# Nanobody mutations against ribosomal protein S6

The target is ribosomal protein S6 from an unclassified Cryptomonas.

Target sequence: MNVKNLSVVSYETVYLIKPDVSEEQLFKIIEHYQDMLMERGAKNIIVQNRGRRNLKYPIKKIKDSIYIQMNYDANGESVRLFEHSMKISEHVVRYLTVRCF

Starting nanobody, numbered sequentially: QVQLVESGGGLVQPGGSLRLSCAASGFTFKYIFFNWYRQVPGQGLEWVTSILSKGSATYADSVKGRFTVSRDNPKSTVSLQMNSLKPEDTGVYYCMATQFGVYSEYHWGQGTQVTVSS

Structure prediction before any mutation:
């Protein structure tokens, strides 16, 4: 297979947002992360709001969260920077990224 | 009831231009992300471009520099200007929207045919 004809590697990130955000705040958080990835060259970004779900184990007394899934094509450096941004965010409880190759 | 209707497709010679339009109704246009996808014969769907509510856009490498996506929030429309068309651009073009709130859903139009024939 000619790797040069493939644009980037596909990833899936699920991130959990505290449930006390408003609909407007949720939209701005999602748009911020989309814009961050786009600014770094990510392509084919698809975002799903998977809804509010109970956590199996509460984190800092948070019993449920809003699950957001993003699928995107990007390089590994962009993923690392995206994950760092989520790590330091006051709104994101947890995140997990997997490669979808 | 959310509806997306694409229009503007047609037959064009290589090097020509077309402008596709996607008319959206049944939801608040402000909080919607739009995408254009195309289905090339014999292949799956190919992502073409995305545009955020604030107007930022990205493009597939195959169309970058030739295609421009824009949105007109007062008219609830998204447009795709396609210049320097190639036979490889032939396909059915779909507008897809994601509306965010407590639950999100993907909404697809029925597609518009673009044929670039030498």
């Amino acid at each position: 297979m000619n790797v040069k004809n493939l644009s980037v590697v596909s990833y899936e990130t699920v991130y959990l947002i505290k449930p006390d955000v408003s609909e407007e705040q949720l939209f701005k958080i999602i748009e911020h992360y989309q814009d961050m990835l786009m600014e770094r060259g990510a392509k084919n970004i698809i975002v799903q709001n998977r809804g509010r779900r109970n956590l199996k184990y509460p984190i800092k007394k948070i019993k449920d969260s809003i699950y957001i899934q993003m699928n995107y094509d990007a390089n590994g450096e962009s993923v690392r920077l995206f994950e760092h941004s989520m790590k330091i965010s006051e709104h994101v409880v947890r995140y997990l990224t997997v490669r979808c190759f | 009831q959310v509806q997306l209707v694409e229009s503007g497709g047609g037959l064009v010679q290589p090097g020509g231009s077309l402008r596709l339009s996607c008319a959206a109704s049944g939801f608040t246009f402000k909080y919607i992300f739009f995408n254009w996808y195309r289905q090339v014969p014999g292949q799956g769907l190919e992502w073409v471009t995305s545009i955020l509510s604030k107007g930022s856009a990205t493009y597939a490498d195959s169309v970058k520099g030739r295609f421009t996506v824009s949105r007109d929030n007062p008219k609830s429309t998204v447009s795709l200007q396609m210049n320097s068309l190639k036979p490889e651009d032939t396909g059915v073009y779909y507008c897809m929207a994601t509306q965010f709130g407590v639950y999100s859903e993907y909404h697809w139009g029925q597609g518009t045919q673009v044929t670039v024939s030498s």

All structures and binding effects here come from computation; none is measured.

## Ile32 to Val, Leu52 to Met, Thr98 to Leu

Problem: The nanobody's Leu52 (CDR2) rests against target Gln34, Asp35 and Met38. Its Thr98 (CDR3) grazes target Val47, and Ile32 (CDR1) makes no lasting contact. What do these mutations do?

Solution: Together they are expected to hurt, so the starting sequence remains the working design. The variant has no reliable pose, and no single mutation can be blamed.

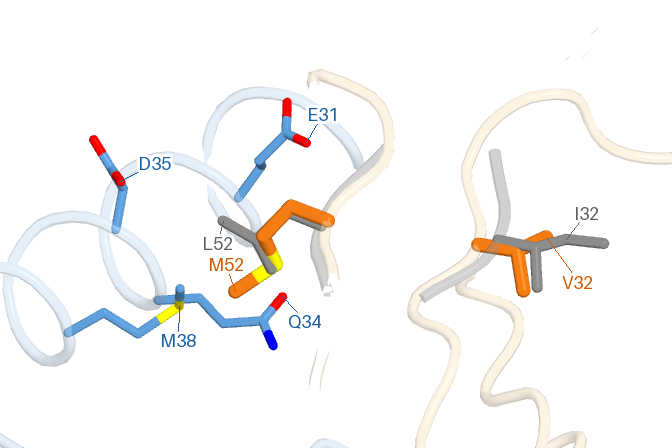
Leu52 to Met and Ile32 to Val are overlaid on the earlier pose near Glu31, Gln34, Asp35 and Met38, with old side chains gray, new ones orange and target residues blue. Throughout, dashed lines are the polar contacts of just the one model drawn; the text counts only contacts that most of the models share.

## Phe33 to Tyr, Ser53 to Asn

Problem: Phe33 (CDR1) lies against the target helix at Phe27, Ile30, Glu31 and Gln34. Ser53 (CDR2) touches target Phe27 and hydrogen-bonds to Glu31. How do slightly larger side chains fare?

Solution: The pair is computed to be unfavorable and is dropped. Its placement is uncertain; either enlargement might crowd the helix.

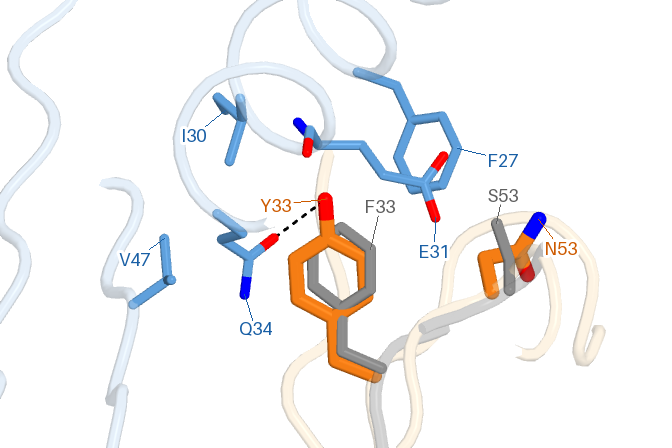
Phe33 to Tyr and Ser53 to Asn appear with target Phe27, Ile30, Glu31, Gln34 and Val47.

## Tyr59 to Ile, Ser104 to Arg

Problem: The backbone of Tyr59 (CDR2) hydrogen-bonds to target Lys43, and Ser104 (CDR3) bonds to the backbone of target Asn49. What follows from replacing both?

Solution: The variant is predicted to diminish binding and is discarded. Arginine may not fit where serine bonds, but without a dependable pose the cause is unresolved.

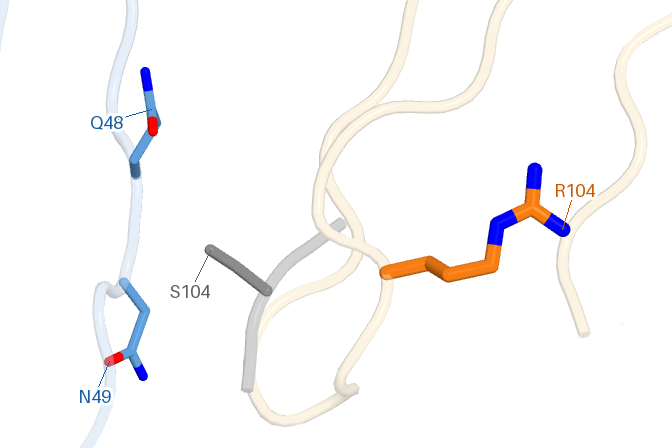
Ser104 to Arg is overlaid on the earlier pose beside target Gln48 and Asn49.

## Leu52 to Lys

Problem: Leu52 contacts target Gln34, Met38 and the acidic Asp35. What does a positive charge do here?

Solution: Lysine is expected to hurt, so leucine stays. No convincing complex emerges. Leucine's branched, nonpolar shape probably suits the surface beside target Met38 better than a long, flexible chain.

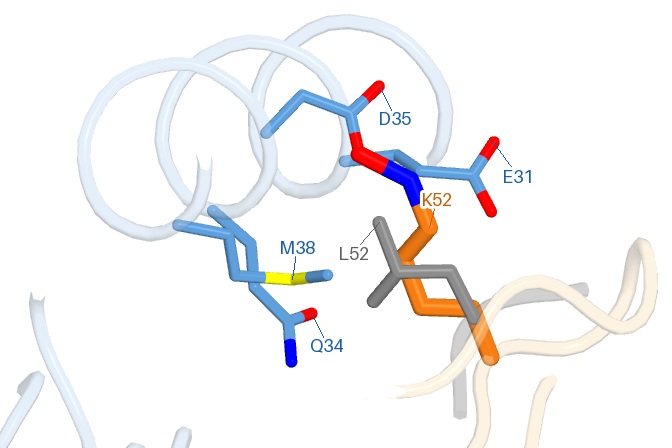
Leu52 to Lys appears with target Glu31, Gln34, Asp35 and Met38.

## Ser56 to Lys

Problem: Ser56 (CDR2) only brushes target Asp35 and Met38. How does lysine fare at this position?

Solution: It is predicted to boost binding and joins the working design. Lys56 forms salt bridges with target Asp35 and Glu39, probably because it can reach acids that serine cannot. Meanwhile, the nanobody's Lys54 gives up its Asp35 salt bridge and Glu31 packing, and its Tyr103 gains contact with target Arg50.

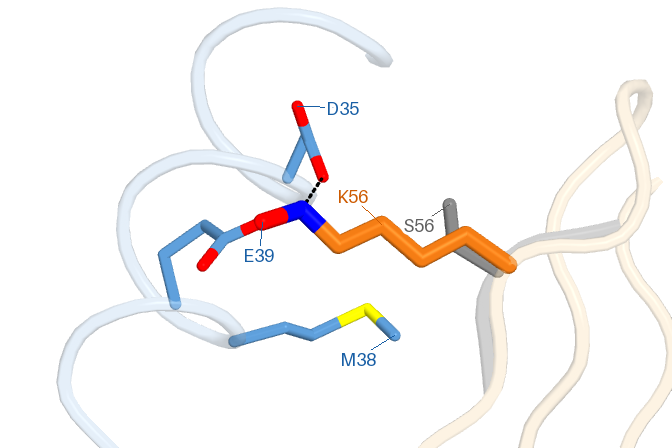
Ser56 to Lys appears with target Asp35, Met38 and Glu39.

## Ala57 to Thr

Problem: Ala57 (CDR2) makes only glancing contact with target Met38. What does threonine do?

Solution: The mutation is computed to be strongly unfavorable, and alanine stays. No trustworthy pose is found. A branched side chain may distort CDR2, though the contacts cannot show this.

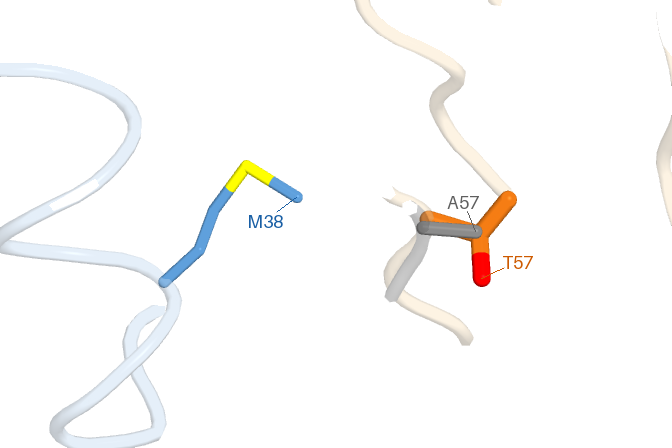
Ala57 to Thr appears beside target Met38.

## Phe100 to Val, Tyr103 to Arg

Problem: In CDR3, Phe100 covers target Phe27, Ile30 and Val47, while Tyr103 meets target Arg50 and Gly51. What happens without these rings?

Solution: The pair is expected to help greatly, and both mutations are kept. Each new residue retains its partners, and Val100 adds a backbone hydrogen bond to target Asn49. The smaller valine may let the loop settle against the strand, but its share cannot be separated from arginine's.

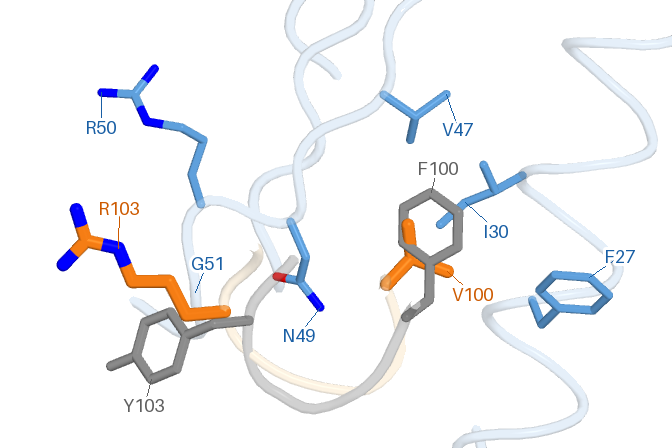
Phe100 to Val and Tyr103 to Arg appear with target Phe27, Ile30, Val47, Asn49, Arg50 and Gly51.

## Tyr31 to Lys, Thr58 to Met, Tyr106 to His

Problem: Tyr31 (CDR1) touches target Glu23, Glu24 and Phe27. Thr58 (CDR2) meets target Met38, and Tyr106 (CDR3) lies over target Ile46 and Gln48. How does the triple variant compare?

Solution: It is predicted to diminish binding sharply and is set aside. Met58 and His106 keep their partners, but Lys31 holds only Phe27, and the nanobody's Val100 loses target Val47. The lost packing may contribute, though no mutation is singled out.

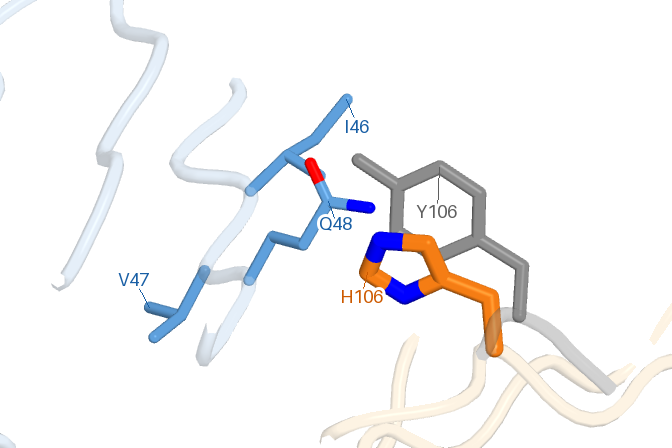
Tyr106 to His appears with target Ile46, Val47 and Gln48.

## Tyr106 to His

Problem: Tyr106 sits against the target strand at Ile46 and Gln48. What does histidine do alone?

Solution: It is computed to be roughly neutral, and tyrosine stays. His106 merely skims target Ile46, Val47 and Gln48. The previous loss therefore probably involves Lys31, Met58 or the combination.

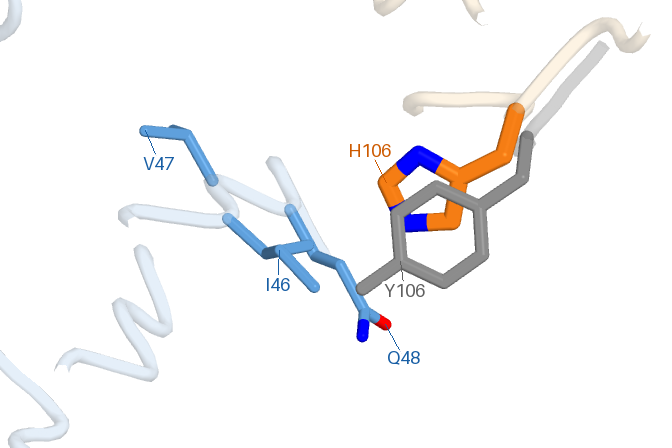
Tyr106 to His appears alone beside target Ile46, Val47 and Gln48.

## Ser53 to Gly, Tyr106 to Gly

Problem: Ser53 touches target Phe27 and bonds to Glu31 through both backbone and side chain; Tyr106 covers target Ile46 and Gln48. What if both side chains go?

Solution: Little change in binding is predicted, and neither mutation is kept. Gly53 retains the backbone bond, while Gly106 makes no stable contact. The nanobody's Ser104 loses its bond to target Asn49, but its Lys54 regains target Glu31 and Asp35, perhaps compensating.

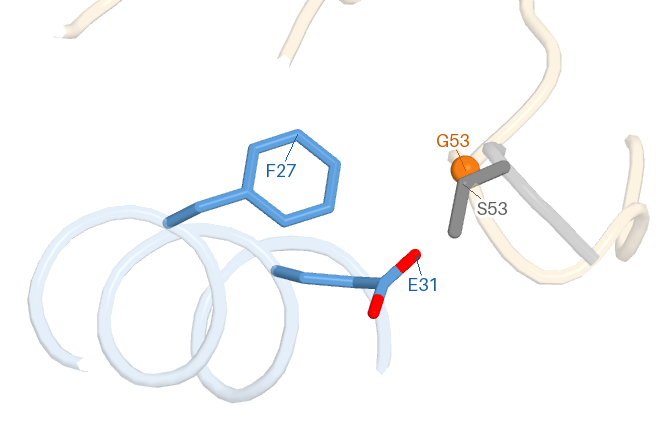
Ser53 to Gly appears with target Phe27 and Glu31.

## Tyr106 to Trp

Problem: What does a larger ring do where Tyr106 meets target Ile46 and Gln48?

Solution: Tryptophan is expected neither to help nor to hurt, so tyrosine remains. Trp106 rests on Ile46 only. Alongside histidine and glycine, this suggests a tolerant position.

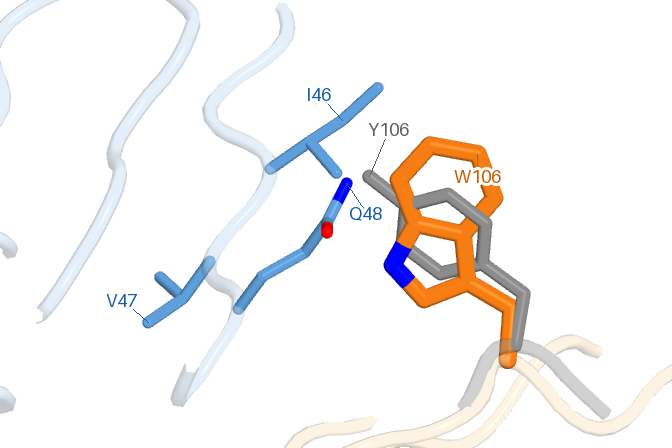
Tyr106 to Trp appears with target Ile46, Val47 and Gln48.

## Gly101 to Val

Problem: Gly101 (CDR3) scarcely reaches target Glu23 and Asn49. What does adding a side chain do?

Solution: The mutation is computed to be favorable and enters the working design. Val101 nestles against target Glu23, Leu26 and Phe27, probably covering nonpolar helix surface that glycine leaves exposed.

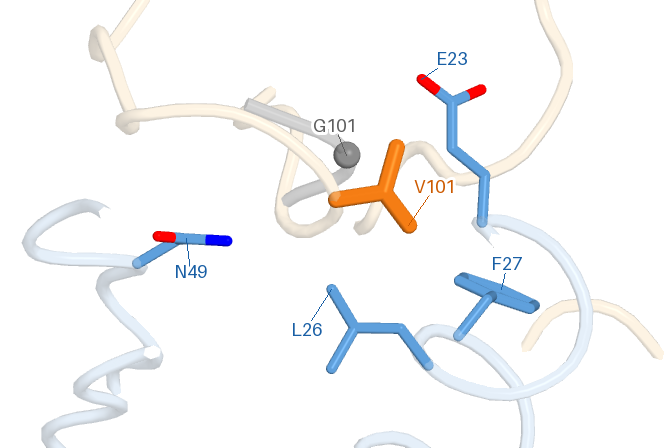
Gly101 to Val appears with target Glu23, Leu26, Phe27 and Asn49.

## Thr58 to Asn

Problem: Thr58 leans on target Met38, near the helix's end. How does an amide compare?

Solution: Asparagine is expected to help and is carried forward. It keeps Met38 and hydrogen-bonds to the backbone of target Ala42, while the nanobody's Lys56 gains packing against target Glu39. The amide likely supplies a bond that neither threonine nor methionine makes here.

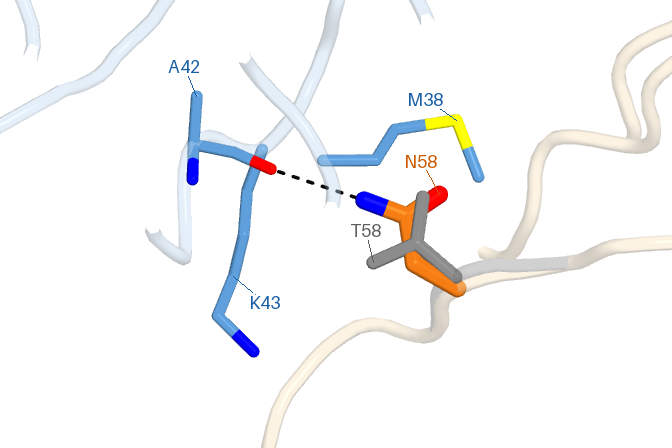
Thr58 to Asn appears with target Met38, Ala42 and Lys43.

## Leu52 to Glu, Ser53 to Thr

Problem: Leu52 now contacts target Glu31, Gln34, Asp35 and Met38, while Ser53 touches target Phe27 and bonds to Glu31. What do these replacements do?

Solution: They are predicted to diminish binding substantially and are dropped. The pose is unreliable. Glutamate could be repelled by the helix's acids, and threonine could crowd it, but their effects are not separated.

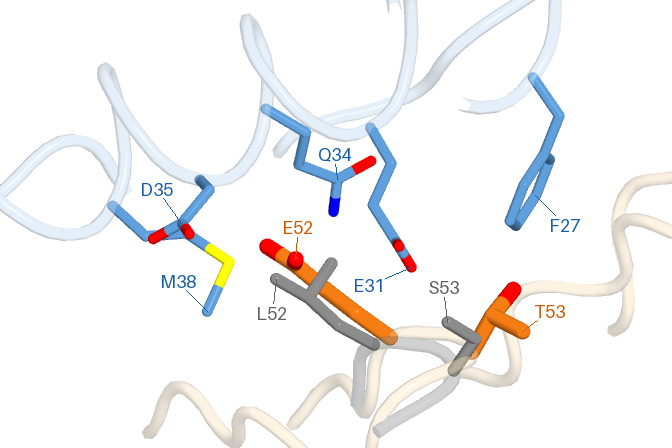
Leu52 to Glu and Ser53 to Thr are overlaid on the earlier pose near target Phe27, Glu31, Gln34, Asp35 and Met38.

## Phe33 to Asn, Lys54 to Ser, Gln99 to His

Problem: Phe33 spans target Phe27, Ile30, Glu31, Gln34 and Val47. Lys54 (CDR2) and Gln99 (CDR3) have no persistent partners. How does this variant fare?

Solution: It is predicted to boost binding and becomes the working design. Asn33 hydrogen-bonds to target Gln34, Ser54 bonds to target Glu31 and Asp35, and His99 grazes target Asn49. The nanobody's Lys30 gains a salt bridge to target Glu24, and its Tyr31 bonds to Glu23 and Glu24. These polar links may outweigh the packing lost at positions 31, 33 and 52, but the credit belongs to the set.

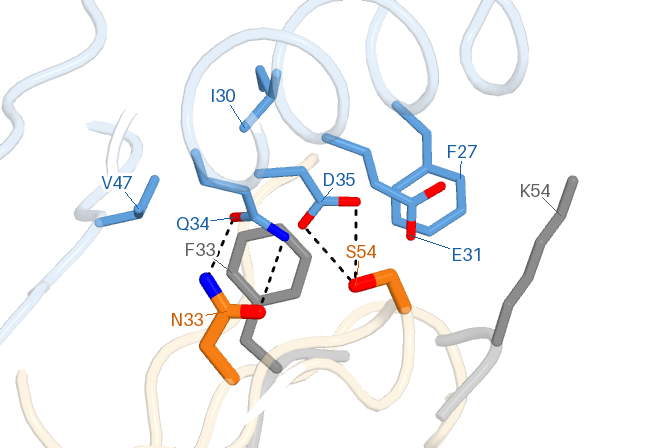
Phe33 to Asn and Lys54 to Ser appear with target Phe27, Ile30, Glu31, Gln34, Asp35 and Val47.

## Tyr31 to Phe

Problem: Tyr31 hydrogen-bonds to target Glu23 and Glu24 and lies against Glu23 and Phe27. What does removing its hydroxyl do?

Solution: The computed effect is about neutral, and tyrosine stays. Phe31 keeps only Phe27, and the nanobody's Lys30 loses its salt bridge. These polar contacts may add little because water competes for them.

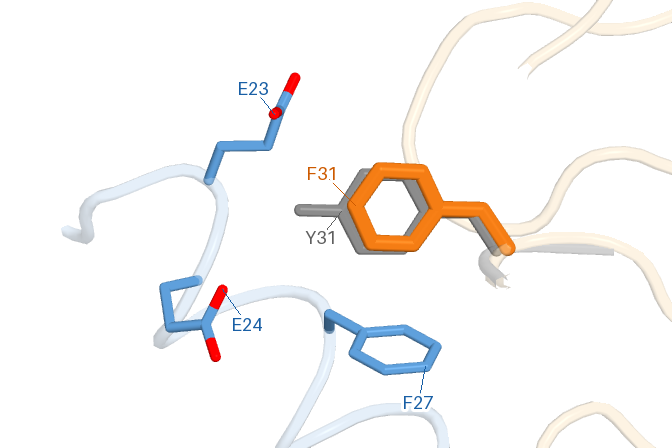
Tyr31 to Phe appears with target Glu23, Glu24 and Phe27.

## Tyr31 to Met

Problem: What happens when a flexible chain replaces Tyr31 against target Glu23, Glu24 and Phe27?

Solution: Predicted binding is essentially unchanged, so tyrosine remains. Met31 touches only Phe27, suggesting that a ring is optional. The nanobody's Val100 and Ser104 lose backbone bonds to target Asn49; the contacts do not explain why this costs so little.

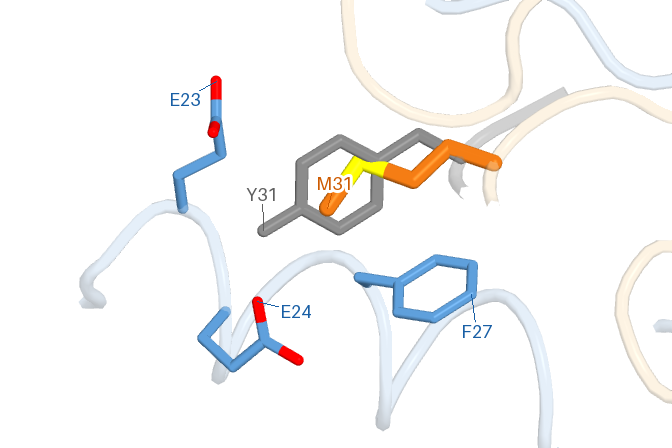
Tyr31 to Met appears with target Glu23, Glu24 and Phe27.

## What the target wants

The best design carries Asn33, Ser54, Lys56, Asn58, His99, Val100, Val101 and Arg103, and is predicted to bind far better than the start.

Final sequence: QVQLVESGGGLVQPGGSLRLSCAASGFTFKYINFNWYRQVPGQGLEWVTSILSSGKANYADSVKGRFTVSRDNPKSTVSLQMNSLKPEDTGVYYCMATHVVVRSEYHWGQGTQVTVSS

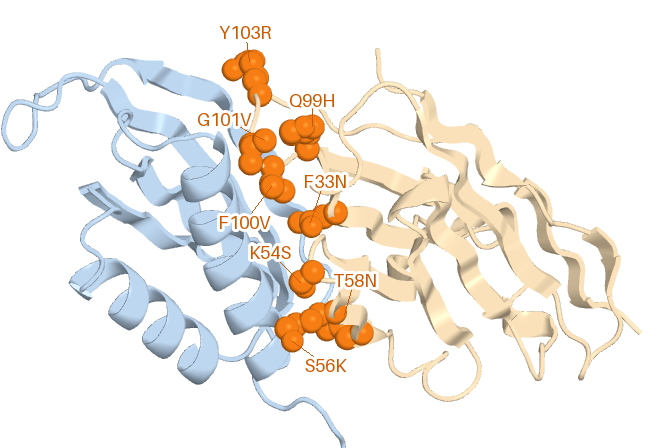
The final complex shows the target in pale blue, the nanobody in pale orange and the mutated side chains as orange spheres.

The predictions favor compact nonpolar residues at nanobody positions 100 and 101, covering target Phe27, Ile30 and Val47 while their backbones bond to Asn49. Along the helix's acidic stretch, they favor lysine at 56 and, as a set, small polar residues at 33 and 54. Near target Met38, they favor leucine at 52 and asparagine at 58. The nanobody's framework residues Tyr37, Trp47 and Asp61 hold the target loop at Lys43 and Asn44.

Position 106 appears permissive, and position 31 accepts tyrosine, phenylalanine or methionine. The predictions argue against lysine at 52 and threonine at 57. Other replacements at 52, larger residues at 53, lysine at 31 and methionine at 58 also warrant caution, although their predicted losses come only from combined mutations.